# Designing a minibinder for a GyrI-like protein

The target is a GyrI-like domain-containing protein from Eubacteriales.

Target sequence: MIQERFENITLAYQRSIGPYGQHNRHFMENFKQTLDREQLLDDQSVIFGIALDDPTRVAAEKLRYDLGLVLRRGQSTSLETRTLEDGLYAVFEVPHTEADILSFWKDLPVLTQGLPADWRRPIIERYAAPMIARHLCEMCVPLIRPL

Starting binder: MTRPQLRAVAIGFFRLYDRYKDGNLKEALREFFDGNDDLTREMLDFIREEYGVESFFDDDDDDDR

Predicted starting complex, target first:
């Protein structure tokens, strides 16, 4: 695990509304196709996955999940954009497999032991192209302390 | 687990673990927690309290069948 400050992040995003799960996997495929048509995908691209709602409190048909491309300097897009609040994150490298990602979520209390995790903000799934090429992804846990 | 931790773990479970959609949330949670009955019950109780959706659960007395 490393700590990383996220600053000045603008996401070009699409929002899926509906039950979490398998539906979200097709959403990623479709999102990547949209980015590719706008020539926004390359070997340095970074995509965030963000579950915005609590499924224990929000009806399944209303759950929001965002996929966002981190826009780099000089990139423009027809997609809607939003800014991510600046902040500090604990970043965990996870093998890019379903089993290892599930284990991250299951082990979250142990993994964040002694960290000032900010449970009011979403955990970010980070899919950076260089990491994906190495069969890795990143789980980013927001921290209370700003840098 | 604290309640904020339970909520975060629940988000991950519902985000990624589709087997609860087969209509047996307790069994899906038991599989997710590798058969740990204490963690399974703790999460079930949390979900029941927060969501208030009793129709998601079988009755407590025979959920192994």
């Amino acid at each position: 695990m490393i700590q990383e400050r996220f600053e000045n992040i603008t996401l070009a995003y699409q929002r899926s509304i509906g039950p979490y799960g398998q539906h979200n996997r097709h959403f990623m495929e479709n999102f990547k196709q949209t980015l590719d048509r706008e020539q926004l995908l390359d070997d340095q691209s970074v995509i965030f996955g963000i579950a915005l709602d609590d499924p224990t409190r929000v009806a399944a048909e209303k759950l929001r999940y965002d996929l966002g491309l981190v826009l780099r300097r000089g990139q423009s897009t027809s997609l809607e954009t939003r800014t991510l609040e600046d902040g500090l994150y604990a970043v965990f490298e996870v093998p890019h497999t379903e089993a290892d990602i599930l284990s991250f979520w299951k082990d979250l209390p142990v993994l964040t032991q002694g960290l000032p995790a900010d449970w009011r903000r979403p955990i970010i799934e980070r899919y950076a192209a260089p990491m994906i090429a190495r069969h890795l992804c990143e789980m980013c846990v927001p921290l209370i302390r700003p840098l | 687990m604290t309640r904020p931790q339970l909520r975060a773990v629940a988000i991950g479970f519902f985000r990624l673990y589709d087997r609860y959609k087969d209509g047996n949330l307790k069994e899906a949670l038991r599989e997710f927690f590798d058969g740990n009955d204490d963690l399974t019950r703790e999460m079930l109780d949390f979900i029941r309290e927060e969501y208030g959706v009793e129709s998601f659960f079988d009755d407590d007395d025979d959920d192994d069948r």

Every structure and binding outcome here is a computed prediction, not a laboratory measurement.

## The binder's tail and first helix

How does F56I compare with the starting binder, the current lead? Binder Phe56, in the tail, has no steady target contact.

Result: Predicted affinity closely matches the lead's, so the lead stays. Ile56 makes no steady contact either.

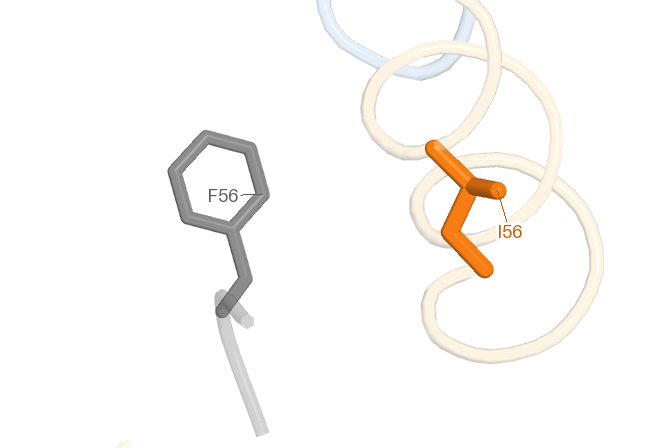
F56I, with no target residue near enough to draw; close-ups show old side chains in gray, new ones in orange and target residues in blue. These views use one predicted model apiece and draw its polar contacts as dashes; the discussion ignores those that don't recur across predictions.

Could M1L, R7D, L16Y and F32I together weaken binding? Binder Met1 rests on target Pro109, and Arg7 pairs with target Asp54. Leu16 touches the target's Ile101, Leu102 and Trp105, and Phe32 its Leu102 and Lys106.

Result: Yes, the model expects far weaker binding. It cannot place this design reliably, so the new contacts are unknown and no single mutation can be blamed.

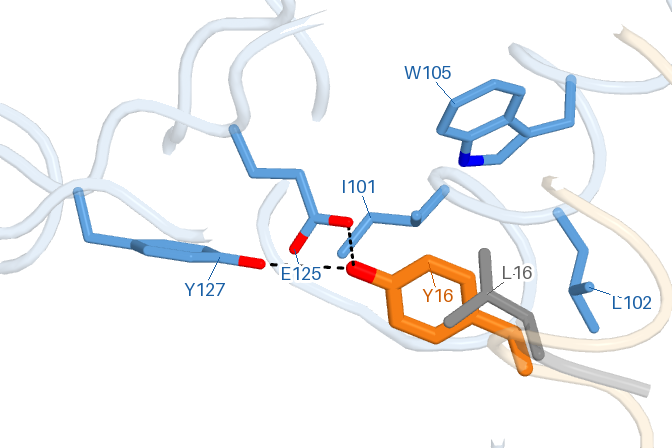
L16Y beside target Ile101, Leu102, Trp105 and Glu125.

What is the expected effect of Q5L, R7E, D18K and F32Q? Besides changing Arg7 and Phe32, this design replaces binder Gln5, against target Pro109 and Trp119, and binder Asp18, which hydrogen-bonds to target Gln22's backbone.

Result: Binding is expected to diminish greatly, with no trustworthy pose. Reversing two charges and removing an aromatic ring offers several possible causes.

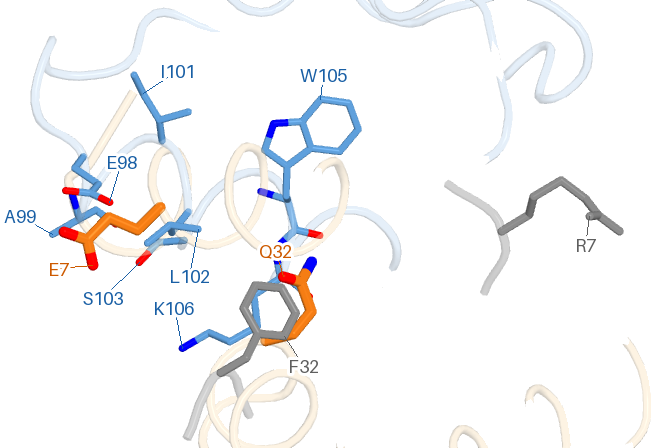
F32Q and R7E laid onto the lead's pose, with target Leu102, Trp105 and Lys106 among the residues drawn.

## The binder's third and fourth helices

How does F33Y change binding? Binder Phe33 lies against target Lys106.

Result: It boosts predicted binding and becomes the current lead. Tyr33 still meets Lys106, while binder Leu16 loses target Trp105. These contacts do not explain the gain.

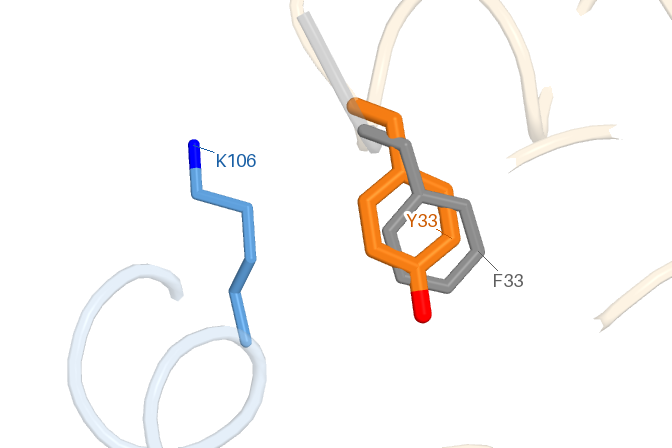
F33Y beside target Lys106.

How does Y51P compare with the current lead? Binder Tyr51 touches target Thr56 and hydrogen-bonds to target Pro55's backbone.

Result: The two are predicted to bind about equally, and the lead stays. Pro51 only grazes Thr56, suggesting that the tyrosine's contacts are dispensable.

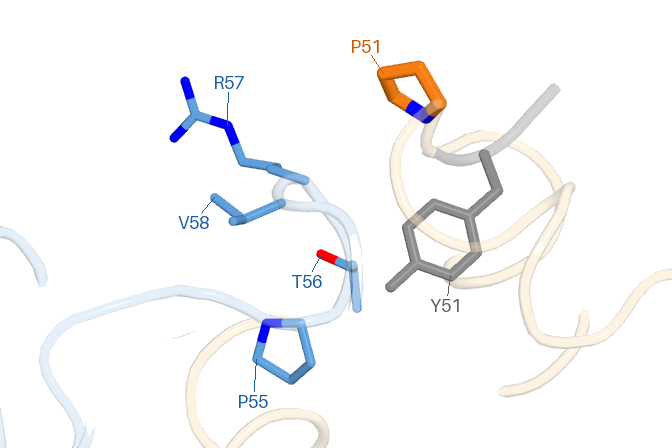
Y51P beside target Pro55, Thr56, Arg57 and Val58.

Could F46L weaken the interaction? Binder Phe46 only brushes target Thr56.

Result: Yes, it is predicted to weaken it. Leu46 has no steady contact, and binder Ile11 trades target Asp54 for Trp105. Perhaps the larger ring helps hold the binder's helices in position.

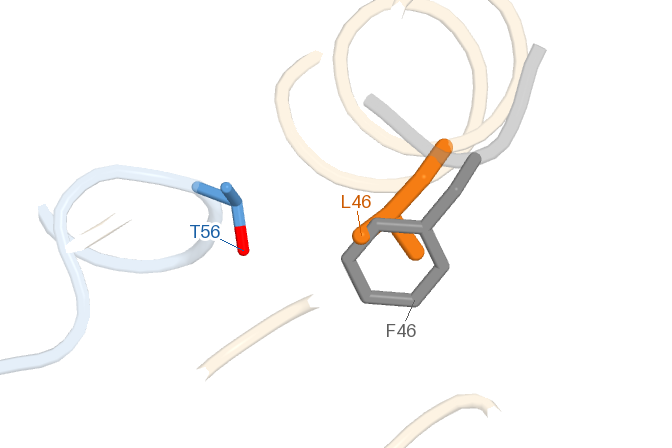
F46L beside target Thr56.

## The first helix and its neighbours

What effect should we expect from L16F? In the current lead, binder Leu16 touches target Ile101 and Leu102.

Result: It is expected to enhance binding and becomes the current lead. Phe16 meets target Ile101, Trp105 and Glu125, and binder Val9 gains target Leu108, although binder Lys21 loses a hydrogen bond. A broad nonpolar ring probably fills this largely hydrophobic site better.

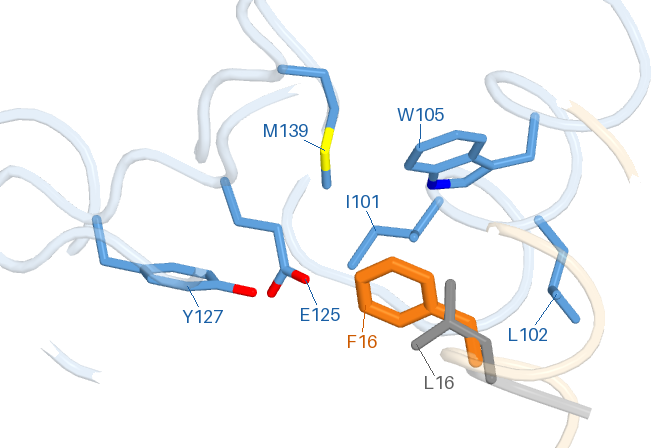
L16F among target Ile101, Leu102, Trp105 and Glu125.

How do R7E, F14Y, R15Q and Y17F change binding? Binder Arg7 pairs with target Asp54, Phe14 touches target Pro55, and Tyr17 touches target Leu102. Binder Arg15 forms a salt bridge with target Glu125 and hydrogen bonds with target Tyr65 and Gly21.

Result: They severely erode predicted binding. Gln15 merely touches target Tyr20, and Phe17 loses its contact, while Tyr14 keeps Pro55. Glu7 pairs with target Arg57 but sits near the like-charged Asp54. Losing Arg15's network is a plausible cause, though not an isolated one.

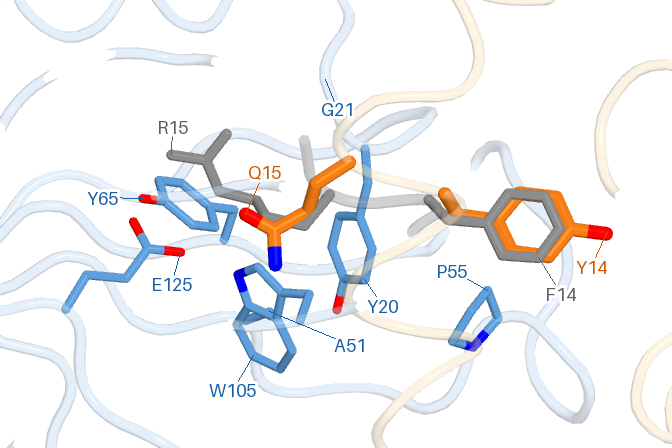
R15Q and F14Y near target Tyr20, Pro55, Tyr65 and Glu125.

How does a design with A8I, Y33E, I47Q and Y51V compare? Binder Ala8 touches target Trp119, and Tyr33 touches target Lys106. Ile47 grazes target Thr56, while Tyr51 meets both Thr56 and Pro55.

Result: Its predicted affinity falls far short of the lead's. Ile8 reaches target Trp105, Leu108, Trp119 and Ile123, but the other new residues have no steady contact. The pose shifts, and salt bridges to target Lys106 and Arg57 disappear. Extra packing in one place need not improve the whole.

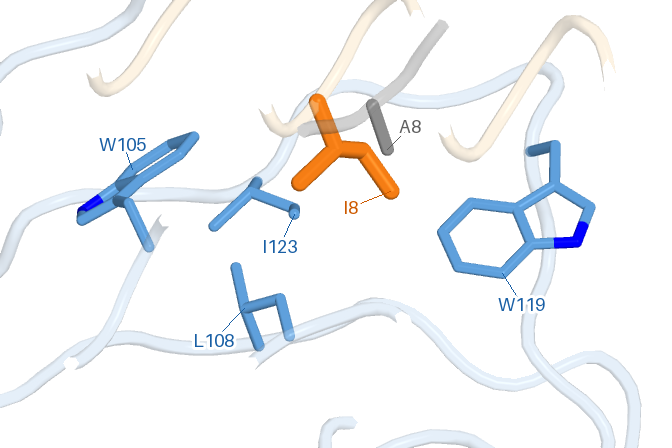
A8I among target Trp105, Leu108, Trp119 and Ile123.

Could G12D weaken binding? Binder Gly12 lightly touches target Trp105.

Result: Yes, the predicted loss is large, and no dependable pose emerges. Glycine probably lets the helix approach a hydrophobic surface that has little room or tolerance for a charged side chain.

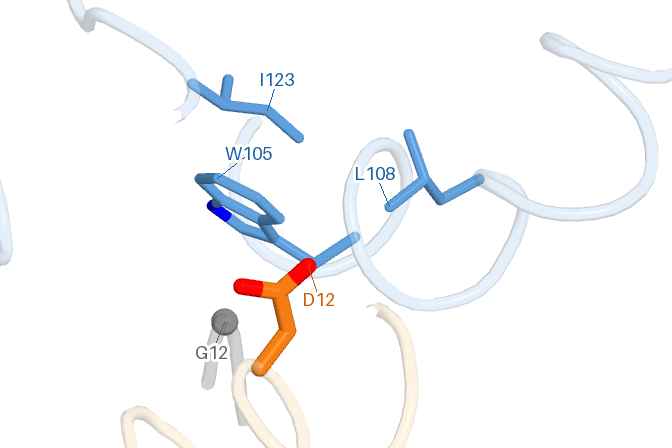
G12D near target Trp105, Leu108 and Ile123.

What is the expected effect of Q5E, Y17S, D37E and G52V? Binder Gln5 touches target Pro109 and Trp119, and Tyr17 touches target Leu102. Asp37 and Gly52 have no steady contact.

Result: Binding is expected to improve, and all four carry forward in the current lead. Glu5 keeps the same partners, Ser17 just skims Leu102, and Glu37 and Val52 still lack steady contacts. Binder Phe16 gains Leu102, Phe32 gains target Trp105, and Lys21 regains its hydrogen bond to target Tyr20's backbone. The interface may settle more snugly, but no single mutation earns the credit.

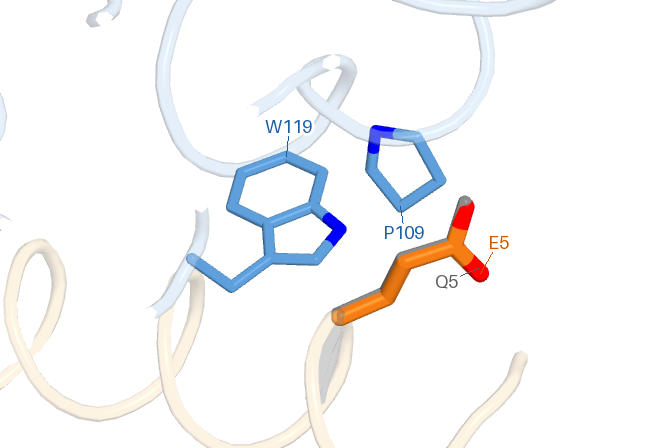
Q5E beside target Pro109 and Trp119.

How do P4I, E5D, F16Y and F57Y change binding? Binder Pro4 and Glu5 touch target Trp119, with Glu5 also on Pro109. Phe16 meets target Ile101, Leu102, Trp105 and Glu125, while Phe57 has no steady contact.

Result: They sharply erode predicted binding. Ile4 keeps Trp119, Asp5 loses it, and Tyr57 brushes target Pro55. Tyr16 hydrogen-bonds to Glu125 but loses Leu102, and binder Arg15 loses its backbone bond to target Gly21. The added hydroxyl might displace the helix, though the other mutations could be responsible.

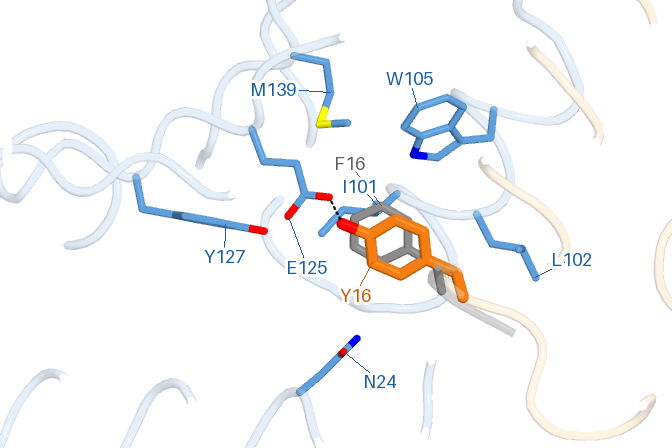
F16Y among target Ile101, Leu102, Trp105 and Glu125.

## The tail

How does D59G compare with the current lead? Binder Asp59 makes no steady target contact.

Result: Predicted affinity is much the same, and the lead stays. Gly59 also has no lasting partner, and a new contact between binder Arg7 and target Arg57 brings no evident benefit.

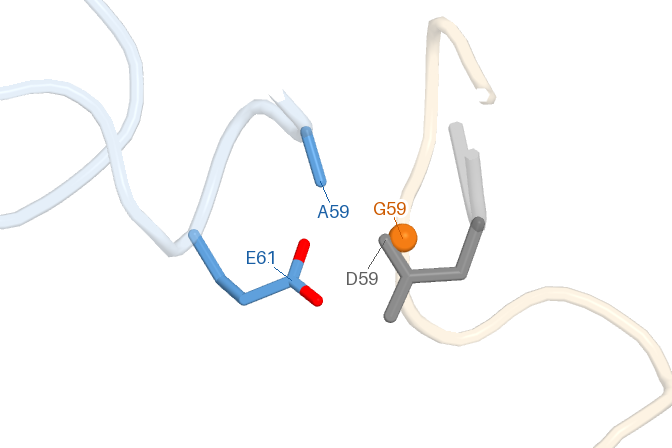
D59G near target Ala59 and Glu61.

Could F57E weaken the interaction? Binder Phe57 has no lasting hold on the target.

Result: Unlikely; predicted binding stays similar, and the lead is kept. Glu57 has no steady contact either, which probably explains why so large a chemical change is tolerated.

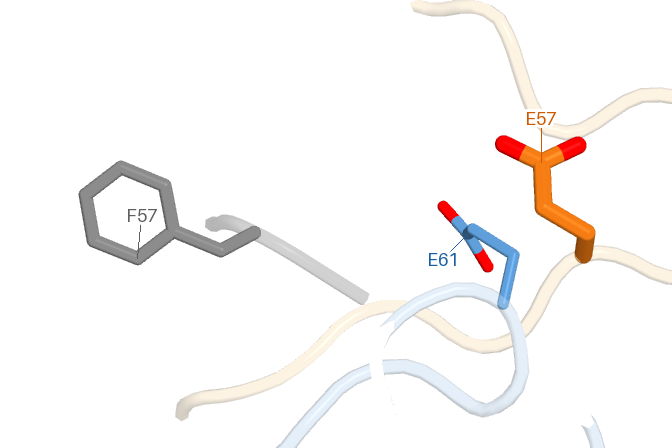
F57E near target Glu61, with the old binder laid onto the new pose.

## Around target Trp105, Lys106 and Pro109

What is the expected effect of F16D? Binder Phe16 sits against target Ile101, Leu102, Trp105 and Glu125.

Result: It is expected to diminish binding. Asp16 keeps Ile101 and hydrogen-bonds to Trp105, but loses Leu102 and brings negative charge near Glu125. Repulsion and reduced nonpolar packing likely outweigh the new bond.

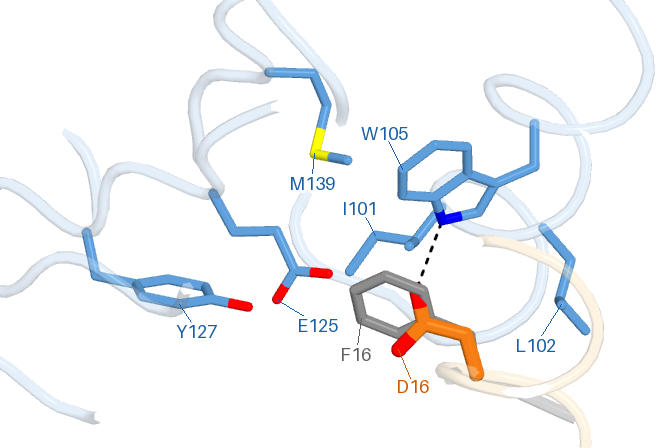
F16D among target Ile101, Leu102, Trp105 and Glu125.

How does Y33E alone change binding? Binder Tyr33 rests against target Lys106.

Result: It greatly erodes predicted binding. Despite the opposite charges, Glu33 makes no steady contact with the lysine. Binder Val9, Ile11 and Phe32 also lose contacts, so a large ring here may brace the wider interface.

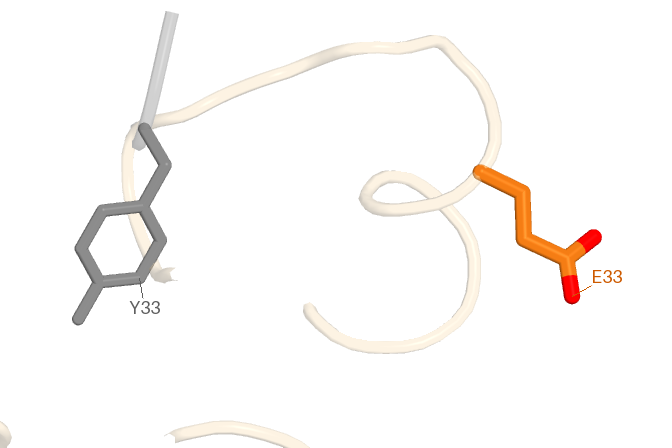
Y33E, with the old binder laid onto the new pose and no target residue near enough to draw.

How does a design with I11M, R15Y, Y33H and E54D compare? Binder Ile11 touches target Asp54 and Pro55, and Arg15 bonds to target Gly21, Tyr65 and Glu125. Tyr33 meets target Lys106, and Glu54 meets target Arg57.

Result: It falls far below the lead in predicted affinity. Met11 spreads onto target Tyr20, Ala51 and Trp105, while His33 and Asp54 in the binder lack steady contacts. Tyr15 touches Tyr65 and hydrogen-bonds to Glu125, but cannot form a salt bridge. The changes at 15 and 33 are both plausible causes.

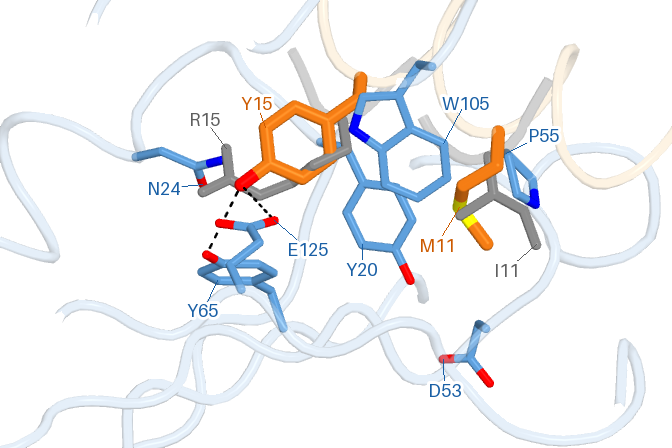
R15Y and I11M near target Tyr20, Pro55, Tyr65, Trp105 and Glu125.

Could E5Q weaken binding? Binder Glu5 lies against target Pro109 and Trp119.

Result: Unlikely; predicted binding remains similar, and the lead stays. Gln5 keeps both contacts, suggesting that Q5E contributed little to the earlier joint gain.

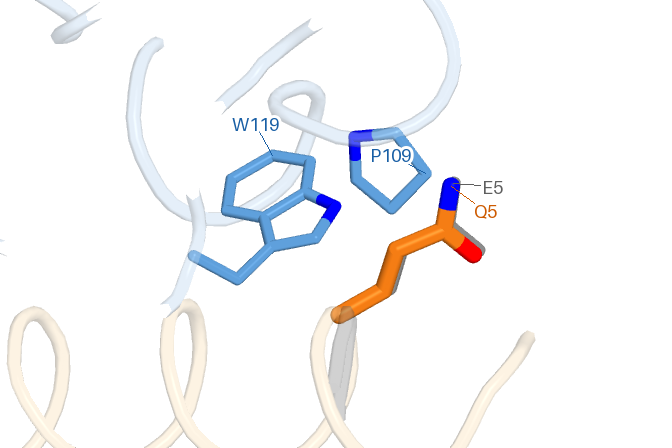
E5Q beside target Pro109 and Trp119.

## What the target wants

The best design carries Q5E, L16F, Y17S, F33Y, D37E and G52V. It is predicted to bind far better than the starting binder, with a confidently modelled interface.

Final binder: MTRPELRAVAIGFFRFSDRYKDGNLKEALREFYDGNEDLTREMLDFIREEYVVESFFDDDDDDDR

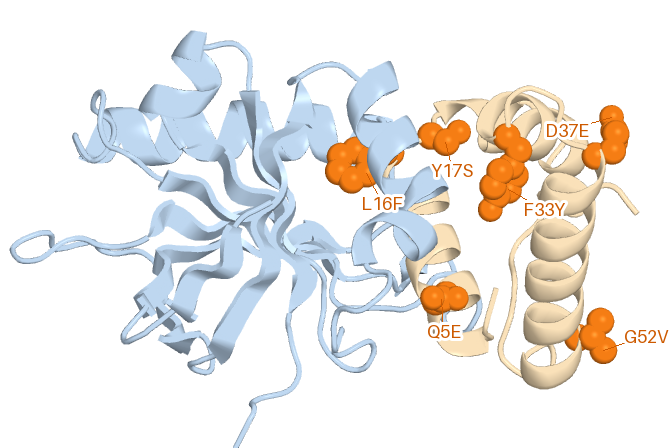
The final complex, with the target pale blue, the binder pale orange and side chains that differ from the start as orange spheres.

The predictions favor nonpolar packing on the target's Ile101–Pro109 stretch. Binder position 16 does best with phenylalanine and position 33 with tyrosine, alongside Val9 and Phe32. Glycine at 12 and phenylalanine at 46 are worth keeping.

They also favor retaining binder Arg15 against target Glu125 and Tyr65, and Arg7 against target Asp54, although these arginines were only replaced alongside other mutations. Binder position 5 accepts glutamine or glutamate, and positions 51, 56, 57 and 59 tolerate the substitutions tried singly. Above all, the predictions advise against acidic side chains at binder positions 12, 16 and 33, even where a hydrogen bond or an opposite charge seems within reach.